User: The target is nucleoside 2-deoxyribosyltransferase, and the site poses a mixed chemical problem: a strand with backbone groups available for hydrogen bonding, lined with greasy side chains and flanked by charges. How does a nanobody satisfy all three?

Target: MTKIYLSGPMTGYPESNYPAFQKATNELRDAGHIVYSPHEFMPAGKPTVDQLRKAFAAYCKFICEEAEAIVLLPGWENSLGVSAELALAKNCQLEIIFYTGN

Starting nanobody: QVQLVESGGALVQPGGSLRLSCAASGFPFVTNEERWYRQAPGKEREWVAGINLLDGDTKYEDSVKGRFTISRDDARNTVYLQMNSLKPEDTAVYYCAKKVLFPNRPPSWYWGQGTQVTVSS

Structure prediction before any mutation:
């Protein structure tokens, strides 16, 4: 059992990439892992800047305090949000894992 | 099924060259680390080289620096070890290793079966 932060691009993707987040989340939970994924905690609709900042702070808290690994979804290379989360994960010495998508 | 298959091991003369291949398939969650190890008869397995798939950074054990080069082909999901200026002390079974996420446990090393390299005059 590994505590996992799921990281991937959202902005600019159809449905904010929720299907990709959901698929990976299901696979990881079916494999017996604990998953924290932003797609389950983002406010509905178009969130305010304040709501986005509070959400990001919660993600950073989990990365720094709880997570043992970060899982990167395809497309992570070009996401500002992922680059920030990955920097925290590296500094916190998390295992860095790529989702291959099968 | 998950597979990690080394190939390219052979008998060569000192000063010769070989290229080892490590082909991976079937791993849904893989870490950014791939490594080559070797094990000579009666000795412990020792690290030889590594590549970080996130940024392409490479590292080498001191005795192989300048002679061995690790590289990757992302399209074929294959990592290579180019071995030049081979010496008798390079004789060993060479293993590739990939750290992967398995069900119900932390990320763990998965080892190939190994490929024999023999350097002898």
């Amino acid at each position: 059992m590994t505590k996992i932060y799921l990281s991937g691009p959202m902005t600019g993707y159809p449905e904010s990439n929720y299907p990709a987040f959901q698929k990976a989340t299901n696979e990881l939970r079916d494999a017996g892992h604990i998953v924290y994924s932003p797609h389950e905690f983002m406010p509905a609709g178009k969130p305010t800047v304040d709501q986005l900042r509070k959400a990001f702070a919660a993600y950073c808290k989990f990365i720094c305090e709880e997570a043992e690994a970060i899982v990167l979804l395809p497309g992570w290379e070009n996401s500002l949000g992922v680059s920030a989360e990955l920097a925290l994960a590296k500094n916190c010495q998390l295992e860095i894992i790529f989702y291959t998508g099968n | 099924q998950v597979q990690l298959v080394e190939s390219g091991g052979a008998l060569v003369q000192p000063g010769g060259s070989l290229r080892l291949s490590c082909a991976a398939s079937g791993f849904p969650f893989v870490t950014n680390e791939e490594r080559w190890y070797r094990q000579a008869p009666g000795k412990e397995r020792e690290w030889v080289a590594g590549i970080n798939l996130l940024d392409g950074d490479t590292k080498y054990e001191d005795s192989v620096k300048g002679r061995f080069t690790i590289s990757r082909d992302d399209a074929r999901n294959t990592v290579y070890l180019q071995m030049n200026s081979l010496k008798p002390e390079d004789t060993a079974v060479y293993y590739c290793a990939k750290k992967v996420l398995f069900p119900n446990r932390p990320p763990s090393w998965y080892w190939g079966q190994g490929t024999q390299v023999t350097v002898s005059s």

Expert: All structures and outcomes here are computed predictions, with no experimental measurements behind them. Numbering is sequential along each chain, not by an antibody scheme.

At the start, the binder's CDR1 loop pairs its backbone with target Ile96, Phe98 and Thr100. CDR2 covers a hydrophobic patch around target Trp76, while CDR3 reaches target Ala31, His33 and Glu95. Each trial edits the best design so far, called the parent sequence.

User: What happens with Leu54→Tyr in CDR2, plus Lys99→Tyr and Leu101→Tyr in CDR3?

Expert: The variant ranks far worse. In the parent sequence, Leu54 rests on target Trp76, Leu86 and Phe98, Lys99 forms a salt bridge with target Glu95, and Leu101 touches target His33 and Ile97. No reliable binding arrangement emerges, so added bulk and lost charge are only possible causes.

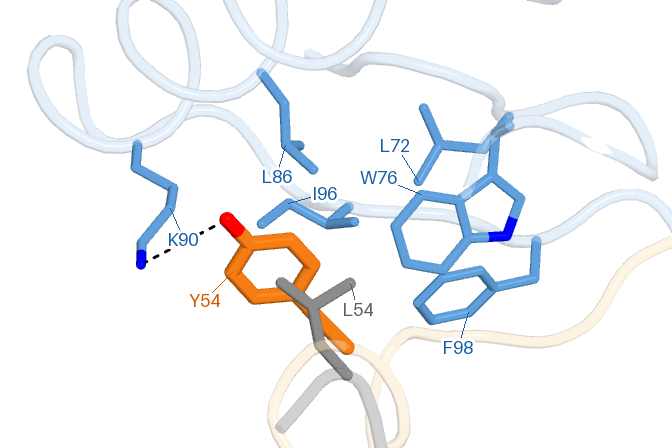
Binder Leu54→Tyr, with the old side chain gray, the new one orange, and target residues including Trp76, Leu86 and Phe98 blue. Throughout, dashed lines are the polar contacts of just the one model drawn; the text counts only contacts that most of the models share.

User: And Asn32→Phe in CDR1 with Leu54→Thr?

Expert: The calculation strongly disfavors the pair. Binder Asn32 normally shares a backbone hydrogen bond with target Ile96 and lies against target Phe98, which binder Leu54 also touches. Both edits could disturb that packing, but the variant's placement is too uncertain to tell.

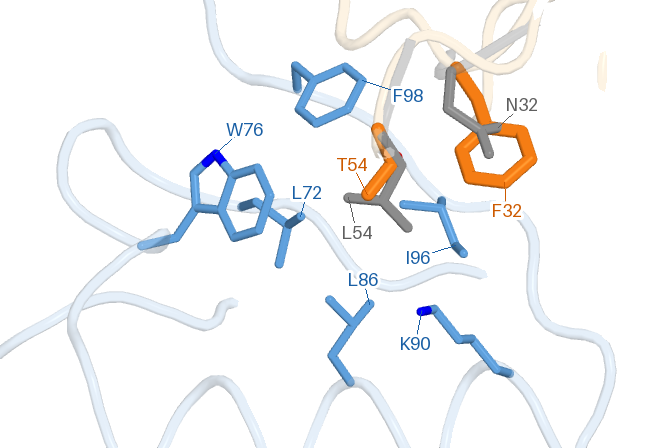
Binder Leu54→Thr and Asn32→Phe, overlaid on the earlier pose near target Trp76, Ile96 and Phe98.

User: How about Pro28→Gln in CDR1 and Pro107→Arg in CDR3?

Expert: Together they rank worse. Binder Gln28 keeps the hydrogen bonds to target Thr100 and adds one to target Asn102, while binder Arg107 gains a salt bridge with target Glu95. However, binder Phe102 and Asn104 lose their backbone hydrogen bonds to target His33 and Ala31. The new polar contacts may not repay a less well seated CDR3.

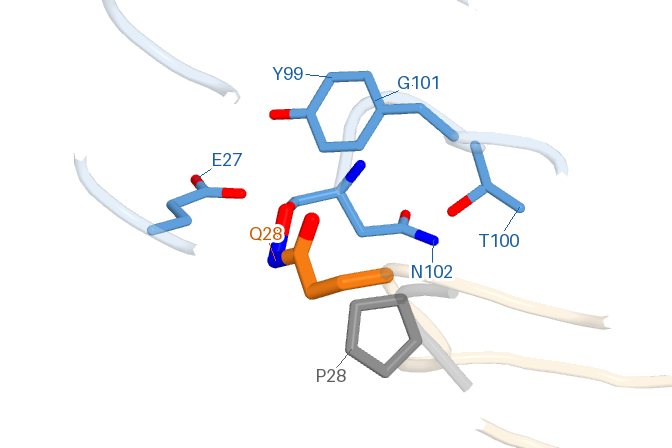
Binder Pro28→Gln beside target Thr100, Gly101 and Asn102.

User: What does Leu101→Thr do alone?

Expert: It ranks far worse. The leucine covers target His33 and Ile97, and with threonine the nanobody cannot be placed dependably. A shorter, more polar side chain probably fails to fill that space.

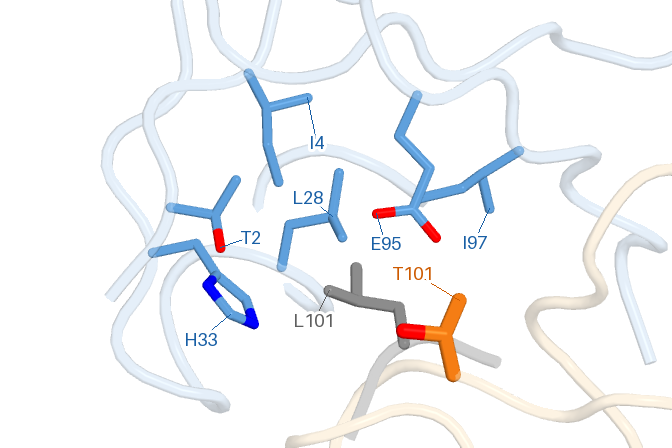
Binder Leu101→Thr near target His33 and Ile97.

User: And Pro107→Gly?

Expert: This edit is heavily disfavored. Binder Pro107 leans against target Glu95, whereas the glycine variant has no well-defined position on the target. Removing the ring takes away both contact surface and backbone restraint, which may leave CDR3 too floppy.

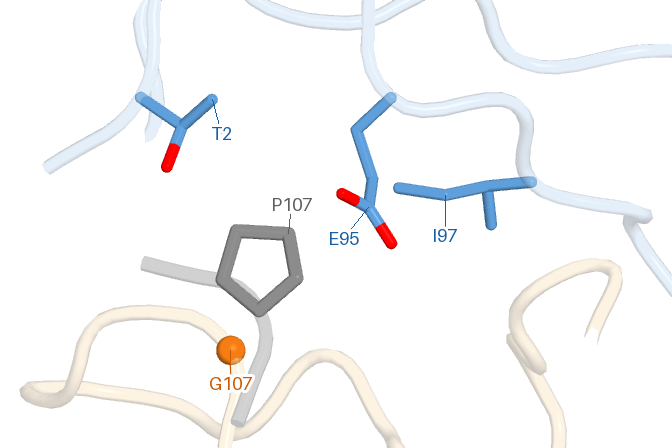
Binder Pro107→Gly with target Thr2, Glu95 and Ile97.

User: What about Thr31→Phe in CDR1?

Expert: It ranks better and enters the parent sequence. Threonine touches only target Glu95, while the ring also reaches target Ile97, plausibly burying more hydrophobic surface. There is a trade: binder Phe29, Leu101 and Pro107 lose contact with target Glu27, Ile97 and Glu95, respectively.

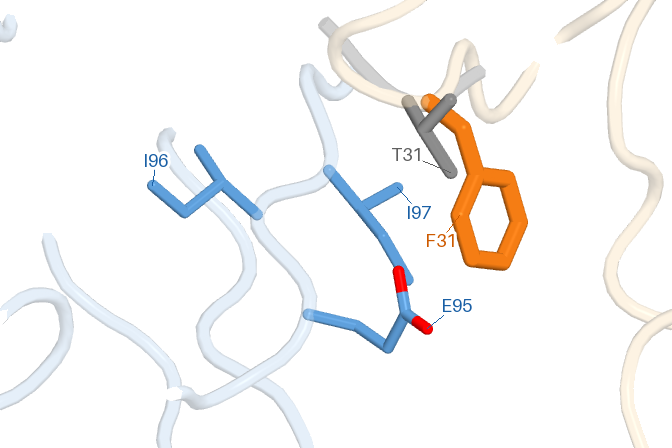
Binder Thr31→Phe alongside target Glu95, Ile96 and Ile97.

User: How do Phe27→Ser and Phe31→Arg, both in CDR1, fare?

Expert: They rank far worse. Binder Phe27 bonds to target Thr100 through its backbone, and binder Phe31 lies over target Glu95 and Ile97. Arginine might seem suited to the glutamate, but no trustworthy complex is predicted. Losing either ring could be responsible.

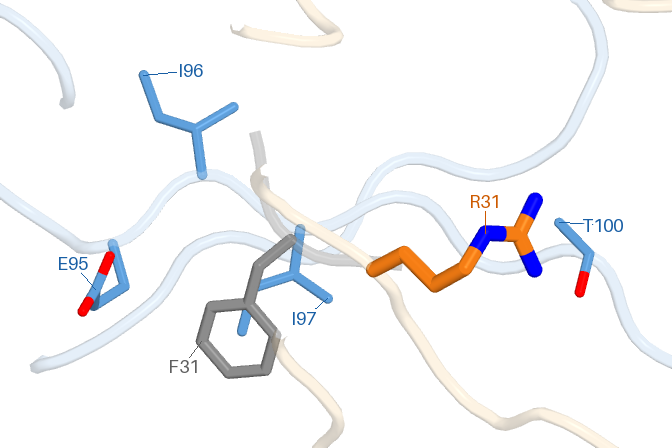
Binder Phe31→Arg near target Glu95 and Ile97.

User: What comes of Pro28→Leu and Glu33→Lys in CDR1, with Ser108→Gly in CDR3?

Expert: The calculation favors this set, and all three carry forward. Binder Leu28 retains the bonds to target Thr100 and adds packing against target Gly101. Binder Glu33 has no stable contact and, in the starting design, sits near the like charge of target Glu95; lysine forms a salt bridge there, probably turning repulsion into attraction. Binder position 108 makes no lasting contact either way. This trial alone cannot divide the credit.

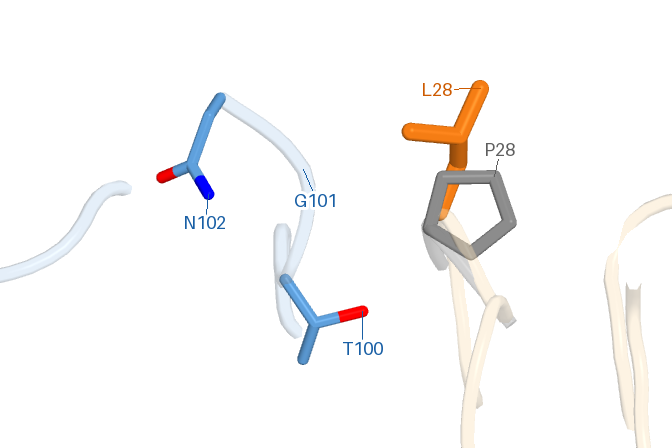
Binder Pro28→Leu with target Thr100, Gly101 and Asn102.

User: What if Leu28→Pro restores the original residue?

Expert: The reversal ranks worse. Proline keeps the backbone pairing with target Thr100 but loses a second hydrogen bond there and the contact with target Gly101. Leucine thus seems to contribute in this background, perhaps through its reach or its freer backbone.

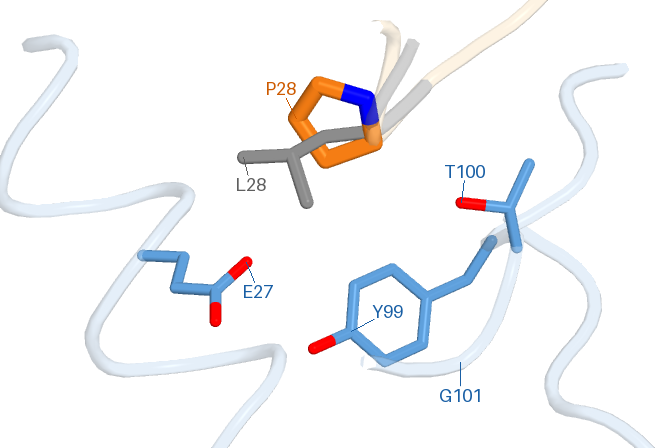
Binder Leu28→Pro beside target Tyr99, Thr100 and Gly101.

User: And Leu28→Thr together with Phe31→Thr?

Expert: This combination ranks better and becomes the parent sequence. Binder Thr28 holds both bonds to target Thr100 and rests against target Tyr99 instead of Gly101. Binder Thr31 gives up target Ile97, but CDR3 recovers contacts: Lys99 and Pro107 settle against target Glu95, and Phe102 bonds to target His33. The smaller residue may leave CDR3 more room, though neither edit is isolated, and phenylalanine is favored in the earlier background.

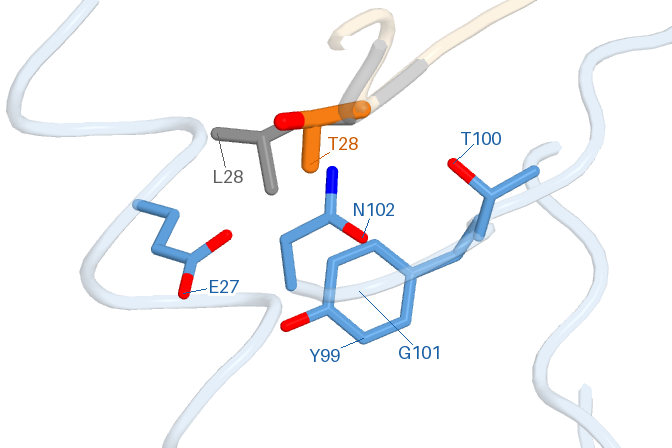
Binder Leu28→Thr near target Tyr99, Thr100 and Gly101.

User: What does Leu54→Asp do?

Expert: It is disfavored. Aspartate gains a salt bridge with target Lys90 but gives up leucine's current packing against target Trp76, Ile96 and Phe98. One ion pair apparently cannot replace that hydrophobic cover.

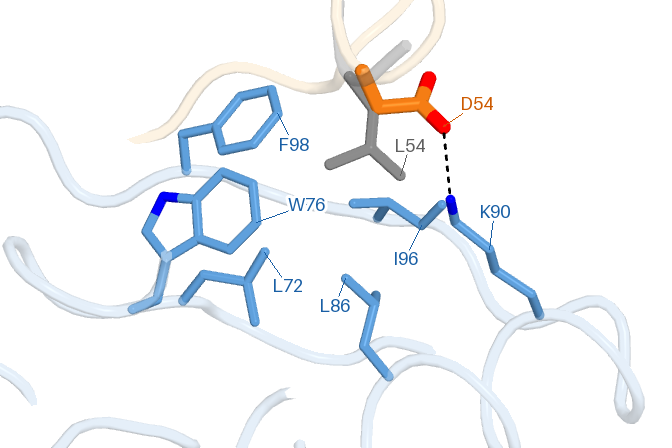
Binder Leu54→Asp among target Trp76, Lys90, Ile96 and Phe98.

User: And Lys33→Ala?

Expert: That ranks far worse. Alanine no longer reaches the target, so this position's salt bridge to target Glu95 disappears, and binder Asn32 also loses its backbone bond to target Ile96. A new bond from binder Asn104 to target Met1 does not compensate. The lysine likely helps hold CDR1 against the strand.

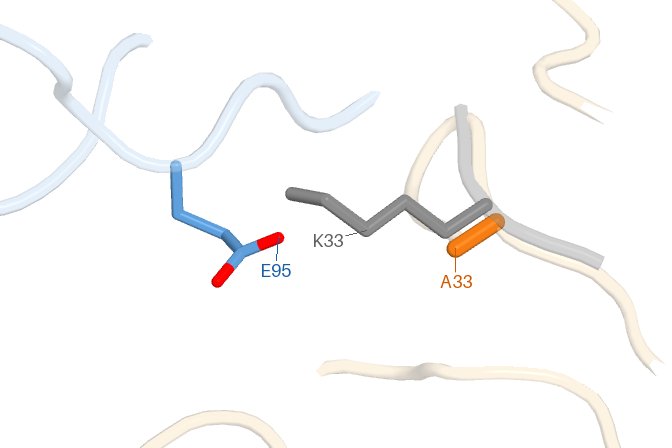
Binder Lys33→Ala with target Glu95.

User: What about Phe29→His, Leu53→Met and Leu101→Tyr, one in each CDR?

Expert: The calculation strongly disfavors them. Binder Phe29 nestles among target Glu27, Leu28, Val71, Ile97 and Tyr99, binder Leu101 meets target His33 and Ile97, and binder Leu53 has no persistent contact. Polar histidine may suit that largely greasy cluster poorly, but the variant's geometry is unresolved and no single edit can be blamed.

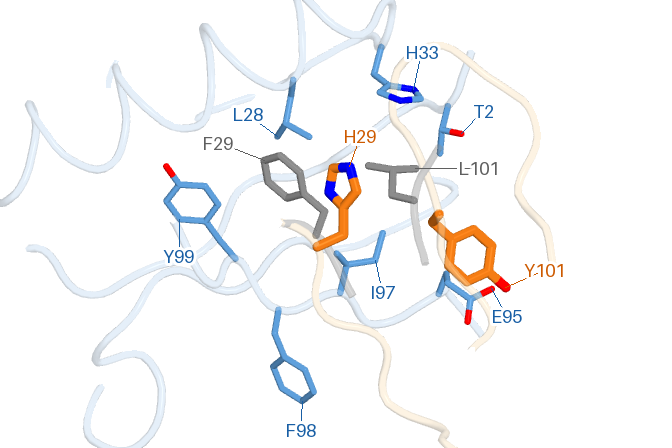
Binder Phe29→His and Leu101→Tyr, overlaid on the earlier pose near target Leu28, His33, Ile97 and Tyr99.

User: How does Arg105→Lys in CDR3 compare?

Expert: It ranks about the same, so the parent sequence keeps arginine. Either side chain only grazes target Met1, Thr2 and His33, consistent with a tolerant position at the rim. An added backbone bond between binder Asn104 and target Met1 brings no clear benefit.

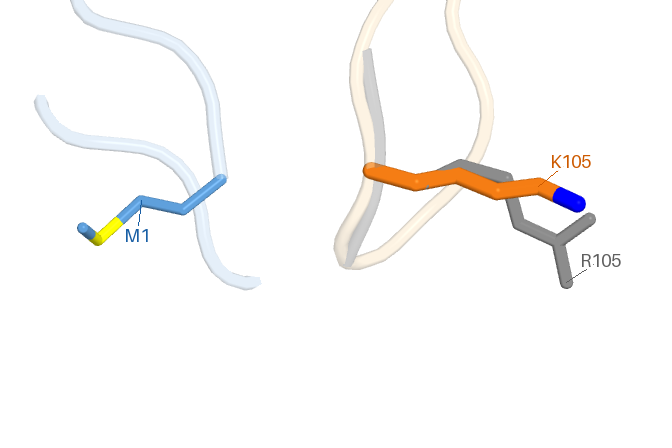
Binder Arg105→Lys beside target Met1.

User: And Thr31→Tyr?

Expert: Tyrosine ranks far worse. Like phenylalanine earlier, it touches target Ile97 as well as Glu95. Binder Asn32 and Leu53 gain some packing, but binder Lys99 and Pro107 stop resting on target Glu95, and binder Phe102 loses its bond to target His33. Bulk alone cannot explain this, given the phenylalanine result; the hydroxyl or the changed neighboring residues may matter.

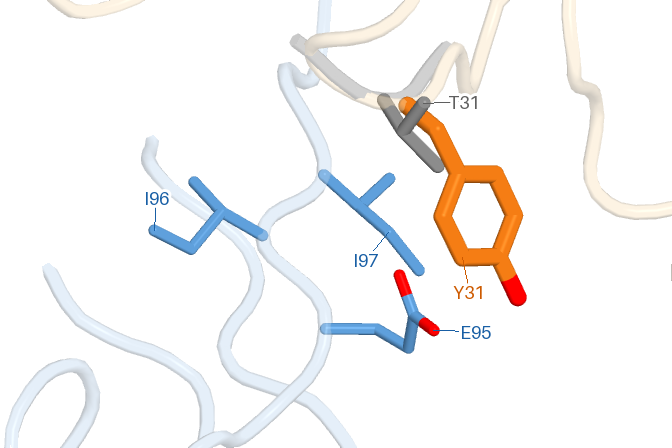
Binder Thr31→Tyr alongside target Glu95, Ile96 and Ile97.

User: What happens with Thr31→Val, Leu54→Lys and Leu101→Glu?

Expert: The trio is strongly disfavored. Valine removes a hydroxyl beside target Glu95, while charges replace the leucines that cover target Trp76, Phe98 and Ile97. Burying charge against such surfaces is usually costly, though without a credible modelled complex this remains an inference.

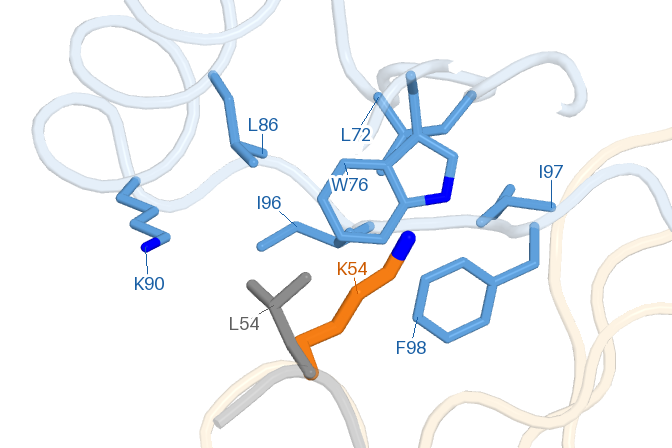
Binder Leu54→Lys, overlaid on the earlier pose near target Trp76, Lys90 and Phe98.

User: And Asn32→Val with Asn104→Phe in CDR3?

Expert: These rank far worse. The two asparagines pair their backbones with target Ile96 and Ala31, respectively, and where the variant sits is uncertain. Those bonds need no particular side chain, so the contacts leave the result unexplained; altered loop shape is one possibility.

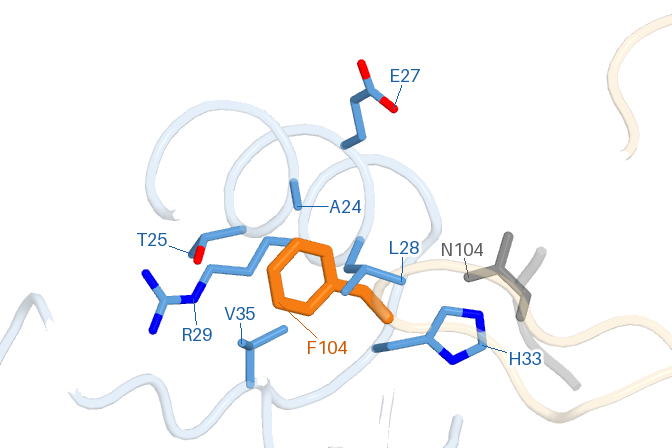
Binder Asn104→Phe, overlaid on the earlier pose near target Leu28, Arg29 and His33.

User: Which design is best overall?

Expert: The one carrying Pro28→Thr, Glu33→Lys and Ser108→Gly relative to the start. It ranks far better than the starting nanobody, and its interface is predicted with confidence.

Its sequence: QVQLVESGGALVQPGGSLRLSCAASGFTFVTNKERWYRQAPGKEREWVAGINLLDGDTKYEDSVKGRFTISRDDARNTVYLQMNSLKPEDTAVYYCAKKVLFPNRPPGWYWGQGTQVTVSS

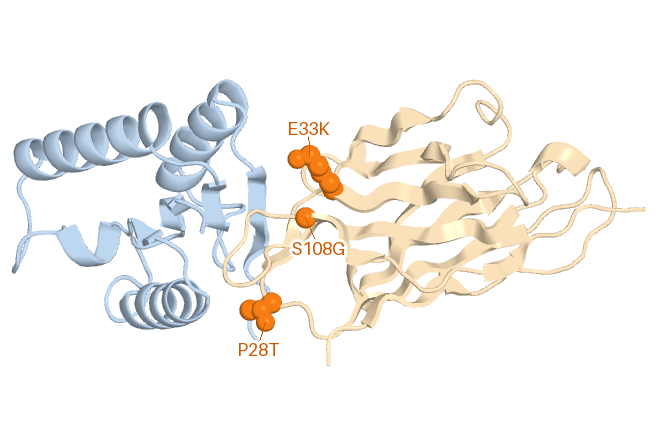
The whole final complex, with the target pale blue, the binder pale orange, and side chains that differ from the start as orange spheres.

User: So what does this target want from a binder?

Expert: The predictions favor a CDR1 whose backbone pairs with target Thr100, Phe98 and Ile96 through binder positions 28, 30 and 32. Around it they favor hydrophobic side chains: binder Phe29 in the cluster around target Val71, Leu54 over target Trp76 and Phe98, and Leu101 against target His33 and Ile97. Target Glu95 is best met by positive charge, from binder Lys33 and Lys99. Threonines at binder positions 28 and 31 work well together, alongside a CDR3 that retains Pro107 and its backbone bonds to target Ala31 and His33.

The calculations argue against trading either contact leucine for a polar or charged residue, removing binder Lys33, or placing tyrosine at binder position 31 or glycine at 107. Replacing binder Asn32 or Asn104 also looks risky, though that evidence comes only from combined edits. Here, a new salt bridge is favored only when the surrounding packing and backbone pairing survive.